# Nanobody designs against the DsbD N-terminal domain-containing protein of Guyparkeria sp. SB14A

Target, thiol:disulfide interchange protein DsbD N-terminal domain-containing protein (possibly a single domain of it): MAEAAETTGGPGETRDHVAVEARAVEGGAAIIVRLAIDEGFHINANPASEDFLVPTRVTALDGEIGPIDYPEGRPFRAEFARSAIDVYEGVIELRVPVTGGMPTRLLLDLQACDDEVCLAPDEVEVAVDQGGE

Starting nanobody (the binder), numbered sequentially along its chain: QVQLQESGGGLVQAGGSLRVSCAASGRLTDDIAVAWFRQAPGKEREFLAAMFGKKFRMYGDSVRGRFTISRDYAKNSVDLQLDGLRPEDTAVYYCAAAEGNDLGALFGGYAYWGQGTQVTVSS

This is the structural model for those sequences.
Amino acid sequence: MAEAAETTGGPGETRDHVAVEARAVEGGAAIIVRLAIDEGFHINANPASEDFLVPTRVTALDGEIGPIDYPEGRPFRAEFARSAIDVYEGVIELRVPVTGGMPTRLLLDLQACDDEVCLAPDEVEVAVDQGGE
Amino acid sequence: QVQLQESGGGLVQAGGSLRVSCAASGRLTDDIAVAWFRQAPGKEREFLAAMFGKKFRMYGDSVRGRFTISRDYAKNSVDLQLDGLRPEDTAVYYCAAAEGNDLGALFGGYAYWGQGTQVTVSS
């Protein structure tokens, strides 16, 4: 598969600006997904404000998860935009209910932007740390 | 009104690079939203990248860091640098523009379109 080589002088990829961790909690009834977004960047909230924006979304690659109550985003207004869009900044946590077998891996859809660029959307796979469940 | 002319397409070996250029007339490229799309035979047109105003850029999911959008003020153009080309990148590359810096208009079908430039990547 293609390596994560830097082939352009651009600002990098979405995954370069969002650190993702996932850990089982509540005795295996849920997973907490922690997203740490680089200063100066934001990701789109779920639901996204426009159809062409990629919302932050978690799916399970195995096991079964239930509906996620995504946190409310905050409005972001760039000088070029006509309408504010809802975004996540800083550190956020998503609670992912487990409704069947515990997933070992989750897939996150993300799109990071700063005040000059919206980077390509990315699909980031994360292992679920099942430590003490 | 704005007229768009793509150039820079051609035949290139896999792993190679091309620069496609979208020259605008009738409007300055920093007064409008300008985007690049591509379409391979039998496939839907897909969004690659856009410029808004003086410096804002947006990239689509198929780009994955291989393509870079930029503006050339001297030529009044918006260019797309295509690096790391693969046979799957073979397509007609189109530019489009919308009045104002309105992303919704660009995707909503109110755009002005160029005629396209063919990029062919051989293995």
């Amino acid at each position: 598969m293609a390596e994560a080589a830097e082939t352009t002088g651009g600002p990098g990829e979405t995954r370069d600006h969002v650190a993702v961790e996932a850990r089982a909690v509540e005795g295996g009834a849920a997973i907490i997904v922690r997203l740490a977004i680089d200063e100066g960047f934001h990701i789109n909230a779920n639901p996204a404000s426009e159809d062409f924006l990629v919302p932050t979304r978690v799916t399970a690659l195995d096991g079964e998860i239930g509906p996620i109550d995504y946190p409310e985003g905050r409005p972001f207004r760039a000088e070029f935009a006509r309408s504010a869009i809802d975004v996540y900044e800083g550190v956020i946590e998503l609670r992912v209910p487990v409704t069947g077998g515990m997933p070992t891996r989750l897939l996150l859809d993300l799109q990071a932007c700063d005040d000059e660029v919206c980077l390509a959307p990315d699909e980031v796979e994360v292992a679920v740390d099942q430590g003490g469940e | 009104q704005v007229q768009l002319q793509e150039s820079g397409g051609g035949l290139v070996q896999a792993g190679g690079s091309l620069r496609v250029s979208c020259a605008a007339s009738g409007r300055l490229t920093d007064d409008i939203a300008v985007a690049w799309f591509r379409q391979a035979p039998g496939k839907e047109r897909e969004f690659l990248a856009a410029m808004f105003g003086k410096k804002f850029r947006m990239y689509g999911d198929s780009v994955r860091g291989r393509f870079t959008i930029s503006r050339d003020y001297a030529k009044n153009s918006v260019d797309l640098q295509l690096d790391g080309l693969r046979p799957e990148d073979t397509a007609v590359y189109y530019c489009a523009a919308a009045e104002g810096n309105d992303l919704g208009a660009l995707f909503g079908g109110y755009a002005y379109w160029g005629q396209g430039t063919q990029v062919t990547v051989s293995s």

All structures and binding effects described here were computed, and none was measured.

## R57F

R57F was predicted to be highly damaging, so the starting design remained the running best. In CDR2, binder R57 had lain against target V117 and formed backbone hydrogen bonds with target E116 and C118. The variant could not be placed reliably on the target. Phenylalanine can make the same backbone bonds, so the loss probably came from the side chain: a flexible, positive arginine may suit the acidic stretch around target E116 better than a rigid ring does.

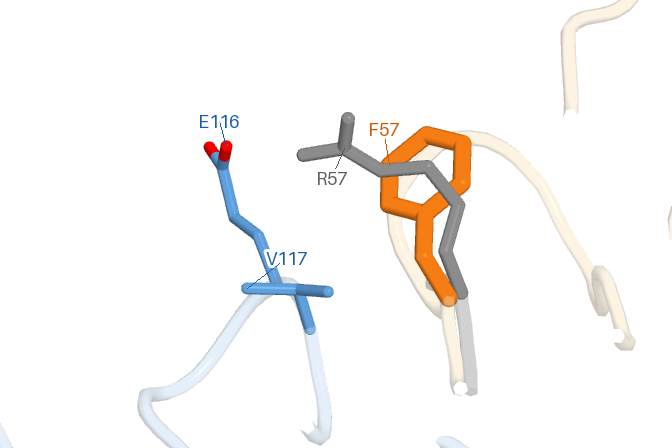
R57F laid onto the earlier pose near target E116 and V117, with the old side chain in gray, the new one in orange and target residues in blue. Throughout, dashed lines are the polar contacts of just the one model drawn; a bond that most other predictions lack is treated as absent in the text.

## D31S + K55G + L106F

D31S + K55G + L106F ranked far worse than the starting design and was dropped. Binder K55, in CDR2, had formed a salt bridge with target E116, while D31 in CDR1 and L106 in CDR3 had no consistent contact. Glycine cannot form that bridge and also loosens the backbone. However, with no dependable model of the complex and three simultaneous swaps, the cause could not be assigned.

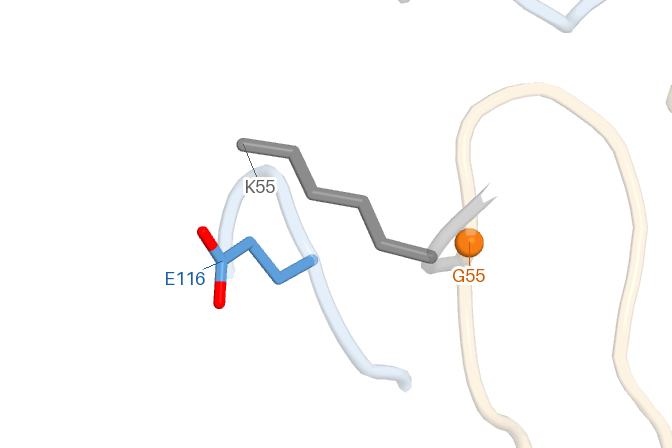
K55G laid onto the earlier pose, with target E116.

## F56A + Y59L + L103P

F56A + Y59L + L103P gave a much poorer predicted binder and was not kept. Binder F56 had nestled against target F80 and D115 through C118. Y59, also in CDR2, had covered target V117 and A120 and hydrogen-bonded to C118 through its backbone, and L103 in CDR3 had met target F52.

No trustworthy pose emerged. The swaps removed two aromatic rings and constrained the CDR3 backbone, and any of these changes could have been responsible.

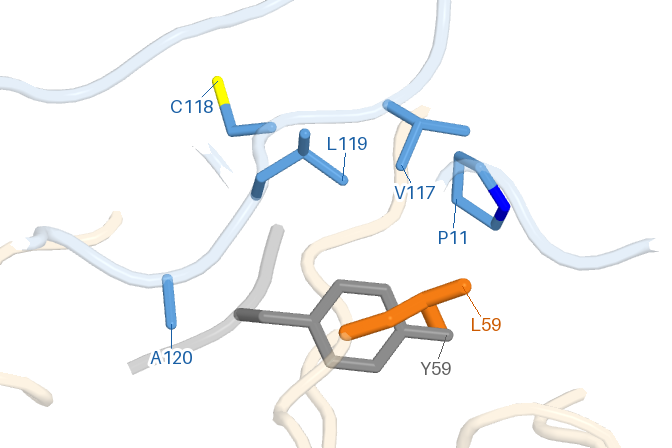
Y59L with target P11, V117, C118, L119 and A120.

## F52N

F52N was predicted to be advantageous and became the running best. The binder's F52, in CDR2, had made no lasting contact with the target, and the asparagine only grazed target E79 and F80.

The larger changes were nearby. Binder F56 gained contact with target E79, and binder L103 settled against target F80 and formed a backbone hydrogen bond with it. Binder K55 lost its salt bridge to target E116. A smaller, polar residue at position 52 may have let the target's E79–F80 loop sit closer, which would have outweighed the lost charge pair.

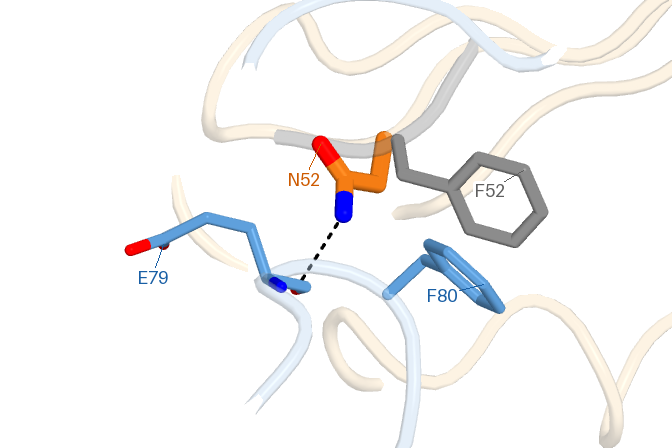
F52N with target E79 and F80.

## L106F

Added to the F52N design, L106F ranked far worse and was discarded. Binder L106 had no regular contact with the target, yet the variant's position in the complex became uncertain. The contacts did not explain this. One possibility is that the bulkier ring disturbed CDR3, where the neighboring binder residues L103 and F107 did touch the target.

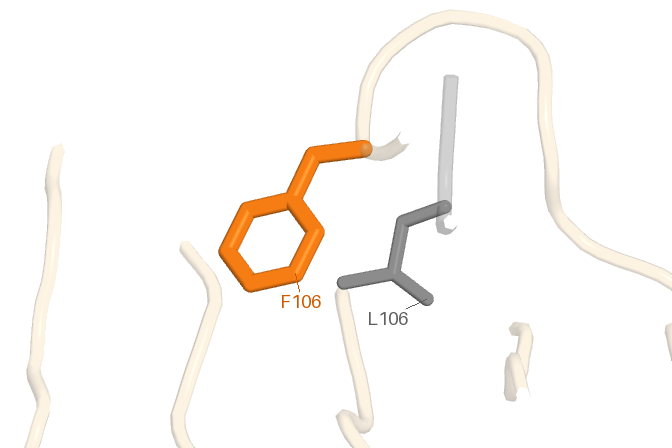
L106F laid onto the earlier pose, with no target residue close enough to be drawn.

## A105P

A105P was predicted to be very damaging, and the F52N design stayed the running best. Binder A105, in CDR3, had no persistent target contact to lose, but the variant yielded no reliable complex. Proline restricts the backbone and removes an amide hydrogen, which might have altered the loop in this sequence context. The contacts themselves offered no explanation.

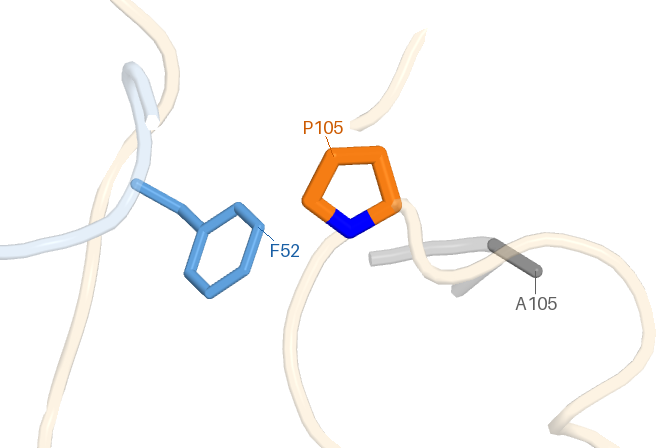
A105P with target F52.

## F56Y + L103S + F107I

A much poorer predicted binder resulted from F56Y + L103S + F107I, and the swaps were set aside. Binder F56 had sat between the target's E79–F80 and D115–C118 segments, L103 had rested on target F80, and F107 had leaned on target F52.

The new arrangement could not be modelled with confidence. Tyrosine added a hydroxyl to a closely surrounded ring, while serine and isoleucine offered less nonpolar surface to the target's phenylalanines. Each was a plausible cost, but this design did not separate them.

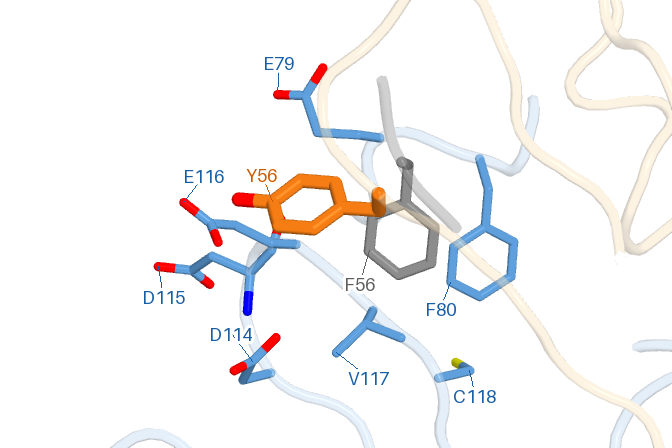
F56Y laid onto the earlier pose, with target E79, F80 and D114 through C118.

## N52R + F56N + L103F

N52R + F56N + L103F ranked far below the running best and was not carried forward. Binder N52 had lightly touched target E79 and F80, next to the firmer contacts made by F56 and L103. No convincing pose was found for the variant. Arginine and phenylalanine may have crowded the space around target F80, or asparagine may have been too small and polar to replace the ring at binder position 56.

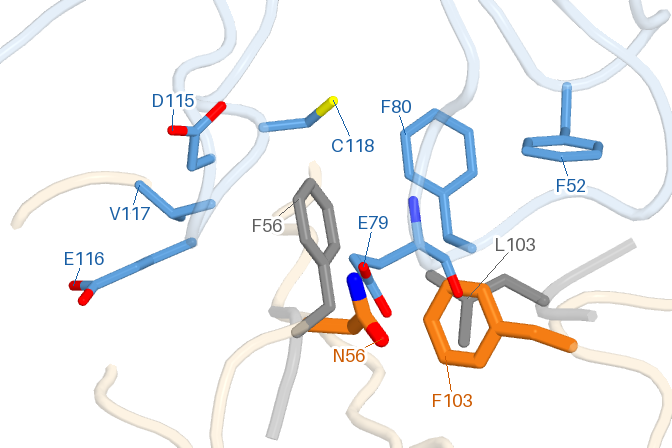
F56N and L103F laid onto the earlier pose, with target F52, E79, F80 and D115 through C118.

## K55G

On the F52N design, K55G alone was predicted to be strongly damaging and was rejected. Binder K55 by then only brushed target E116, so a lost salt bridge could not explain why the variant lacked a dependable pose. Added flexibility next to binder F56 may have mattered in this background, although the contacts gave no evidence for it.

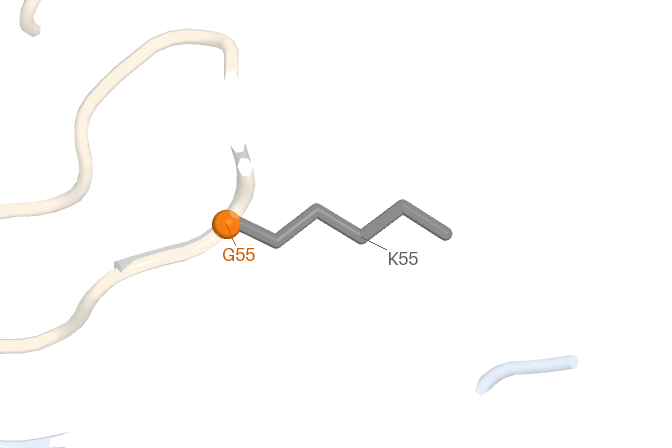
K55G laid onto the earlier pose, with no target residue near enough to be drawn.

## F56H + R57V + L103M

F56H + R57V + L103M ranked much worse, leaving the running best unchanged. The swaps fell on binder residues that held both target segments: F56 between them, R57 along target E116–C118, and L103 at target F80. The complex was no longer predicted reliably. Histidine is smaller and more polar than phenylalanine, valine lacks arginine's reach and charge, and methionine is more flexible than leucine. Their separate effects remained unknown.

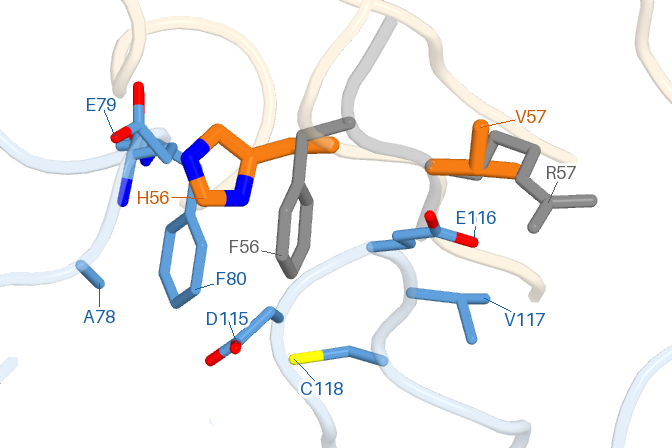
F56H and R57V laid onto the earlier pose, with target A78, E79, F80 and D115 through C118.

## N52M + L103I + G104Y

N52M + L103I + G104Y made a far poorer predicted binder and was dropped. It did yield a pose, in which binder M52 pressed against target F80. In CDR3, binder G104 had only skimmed target F52 and F80, whereas Y104 reached target E50, R82 and S83.

Binder I103, however, lay against target A81, without the leucine's contact and backbone hydrogen bond with F80. Binder F56 also lost its contact with target C118. The new contacts apparently did not make up for those lost at the center of the site.

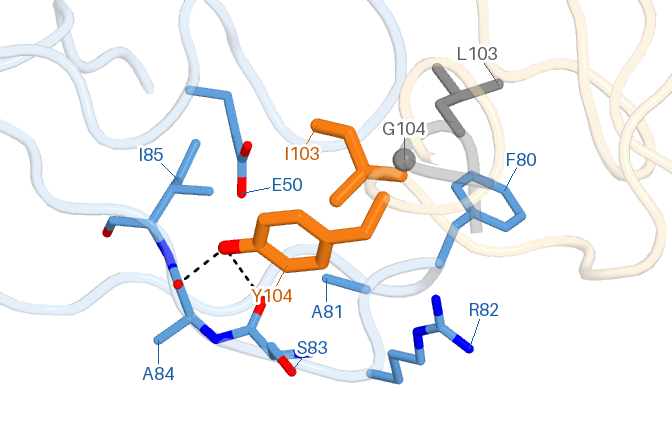
G104Y and L103I, with the old binder laid onto the new pose, beside target E50 and F80 through I85.

## F56V

F56V was predicted to be severely damaging and was not kept. Binder F56 had bridged target E79–F80 and D115–C118, and with valine there the binder had no well-defined placement. Valine is hydrophobic but short and branched, so it probably could not span the two segments. This single swap suggested that the position needs the size and flat face of the ring as well as its nonpolar character.

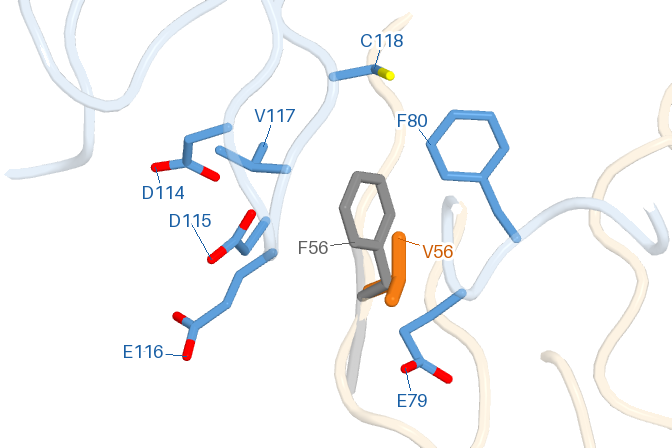
F56V with target E79, F80 and D114 through C118.

## D102N

D102N ranked far worse than the F52N design, which remained the running best. Binder D102, in CDR3, had lain against target R82, and the variant could not be positioned with any certainty. Asparagine is nearly the same size as aspartate but is neutral. The likeliest inference was that a negative charge mattered beside the target's arginine.

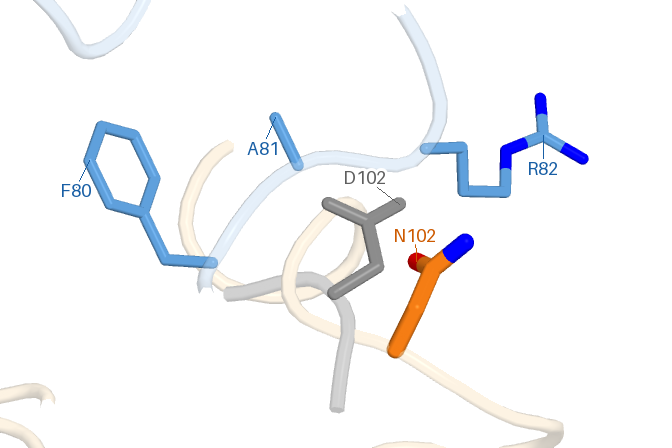
D102N laid onto the earlier pose, with target F80, A81 and R82.

## A105P + Y110D + A111L

A105P + Y110D + A111L gave a better predicted binder and became the running best, with F52N retained. None of these binder positions, all in CDR3, touched the target consistently before or after, so direct contacts did not explain the gain.

A105P alone had ranked far worse on the same background. Y110D, A111L or both therefore changed the outcome, perhaps by favoring a loop shape that presented binder D102, L103 and F107 well. No single swap could be given the credit.

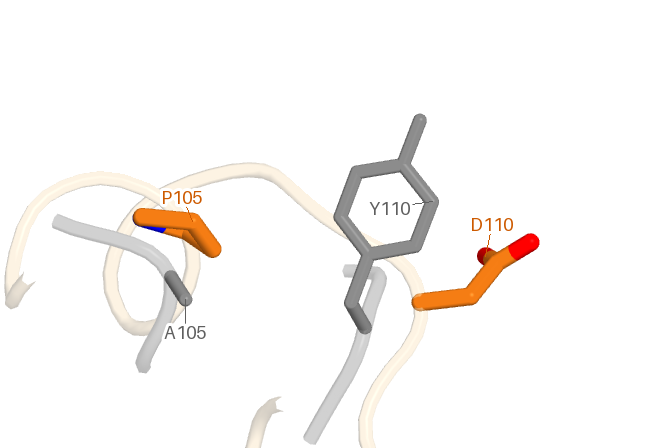
A105P and Y110D, with no target residue close enough to be drawn.

## K55G

On the new running best, K55G was predicted to be tolerated, ranking about the same, and was not adopted. Lysine and glycine at binder position 55 both made only glancing contact with target E116, and binder L103 gained a contact with target F52. The same swap had ranked far worse before the CDR3 changes. Its effect thus depended on the rest of the binder, possibly because the newer design was better able to absorb flexibility in CDR2.

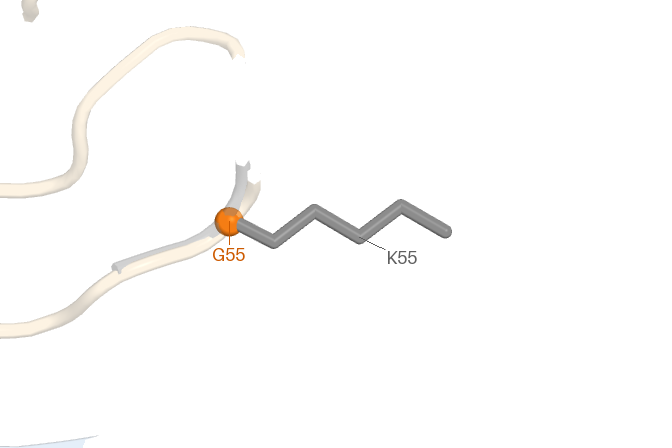
K55G, with no target residue within drawing distance.

## A98V

A98V left the ranking essentially unchanged and was not carried forward. At this position near the base of the binder's CDR3, neither alanine nor valine had a stable contact with the target. The slightly larger side chain seemed to be accommodated without adding anything to the interface.

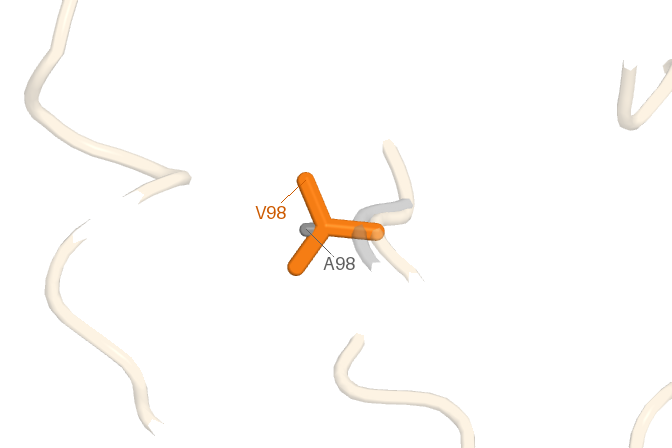
A98V, with no target residue near enough to be drawn.

## The overall best design

The best design carried F52N + A105P + Y110D + A111L. It ranked far better than the starting nanobody, and its interface was predicted with confidence.

Sequence: QVQLQESGGGLVQAGGSLRVSCAASGRLTDDIAVAWFRQAPGKEREFLAAMNGKKFRMYGDSVRGRFTISRDYAKNSVDLQLDGLRPEDTAVYYCAAAEGNDLGPLFGGDLYWGQGTQVTVSS

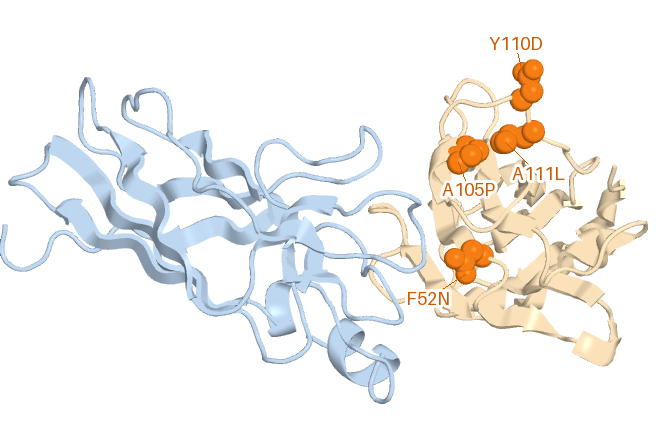
The whole final complex, with the target in pale blue, the binder in pale orange and the side chains that differ from the start as orange spheres.

## What the predictions favor for this target

The predictions favored a binder whose CDR2 ran along the target's E116–C118 loop, held by backbone hydrogen bonds from R57 and Y59. Binder position 56 called for phenylalanine, wedged between that loop and target E79–F80. Position 57 favored arginine, which formed a salt bridge with target E116 in the best design. Binder M58 added nonpolar contact with target F52, F80 and C118, and Y59 covered target V117 and A120. At binder position 52, a small polar asparagine was preferred to phenylalanine and hydrogen-bonded to the backbone of target E79.

In CDR3, the models favored a negative charge at binder position 102, where aspartate formed a salt bridge with target R82 and a hydrogen bond to its backbone. Binder L103 supplied nonpolar contact and a backbone hydrogen bond to target F80, and F107 met target F52. The preferences at binder positions 59, 103 and 107 were less certain, because these were only changed alongside other positions.

At the edge of the site, binder framework residue D61 lay against target P121, and binder R64 paired with target E13 while sitting near the like-charged R15. Neither binder residue was varied.

The predictions argued against shrinking binder F56, replacing R57 with a hydrophobic residue, neutralizing D102, putting phenylalanine at position 106, or trading the contacts at target F80 and C118 for peripheral ones. Binder positions with little or no target contact still mattered, and swaps such as K55G and A105P were best judged in the context of the full sequence.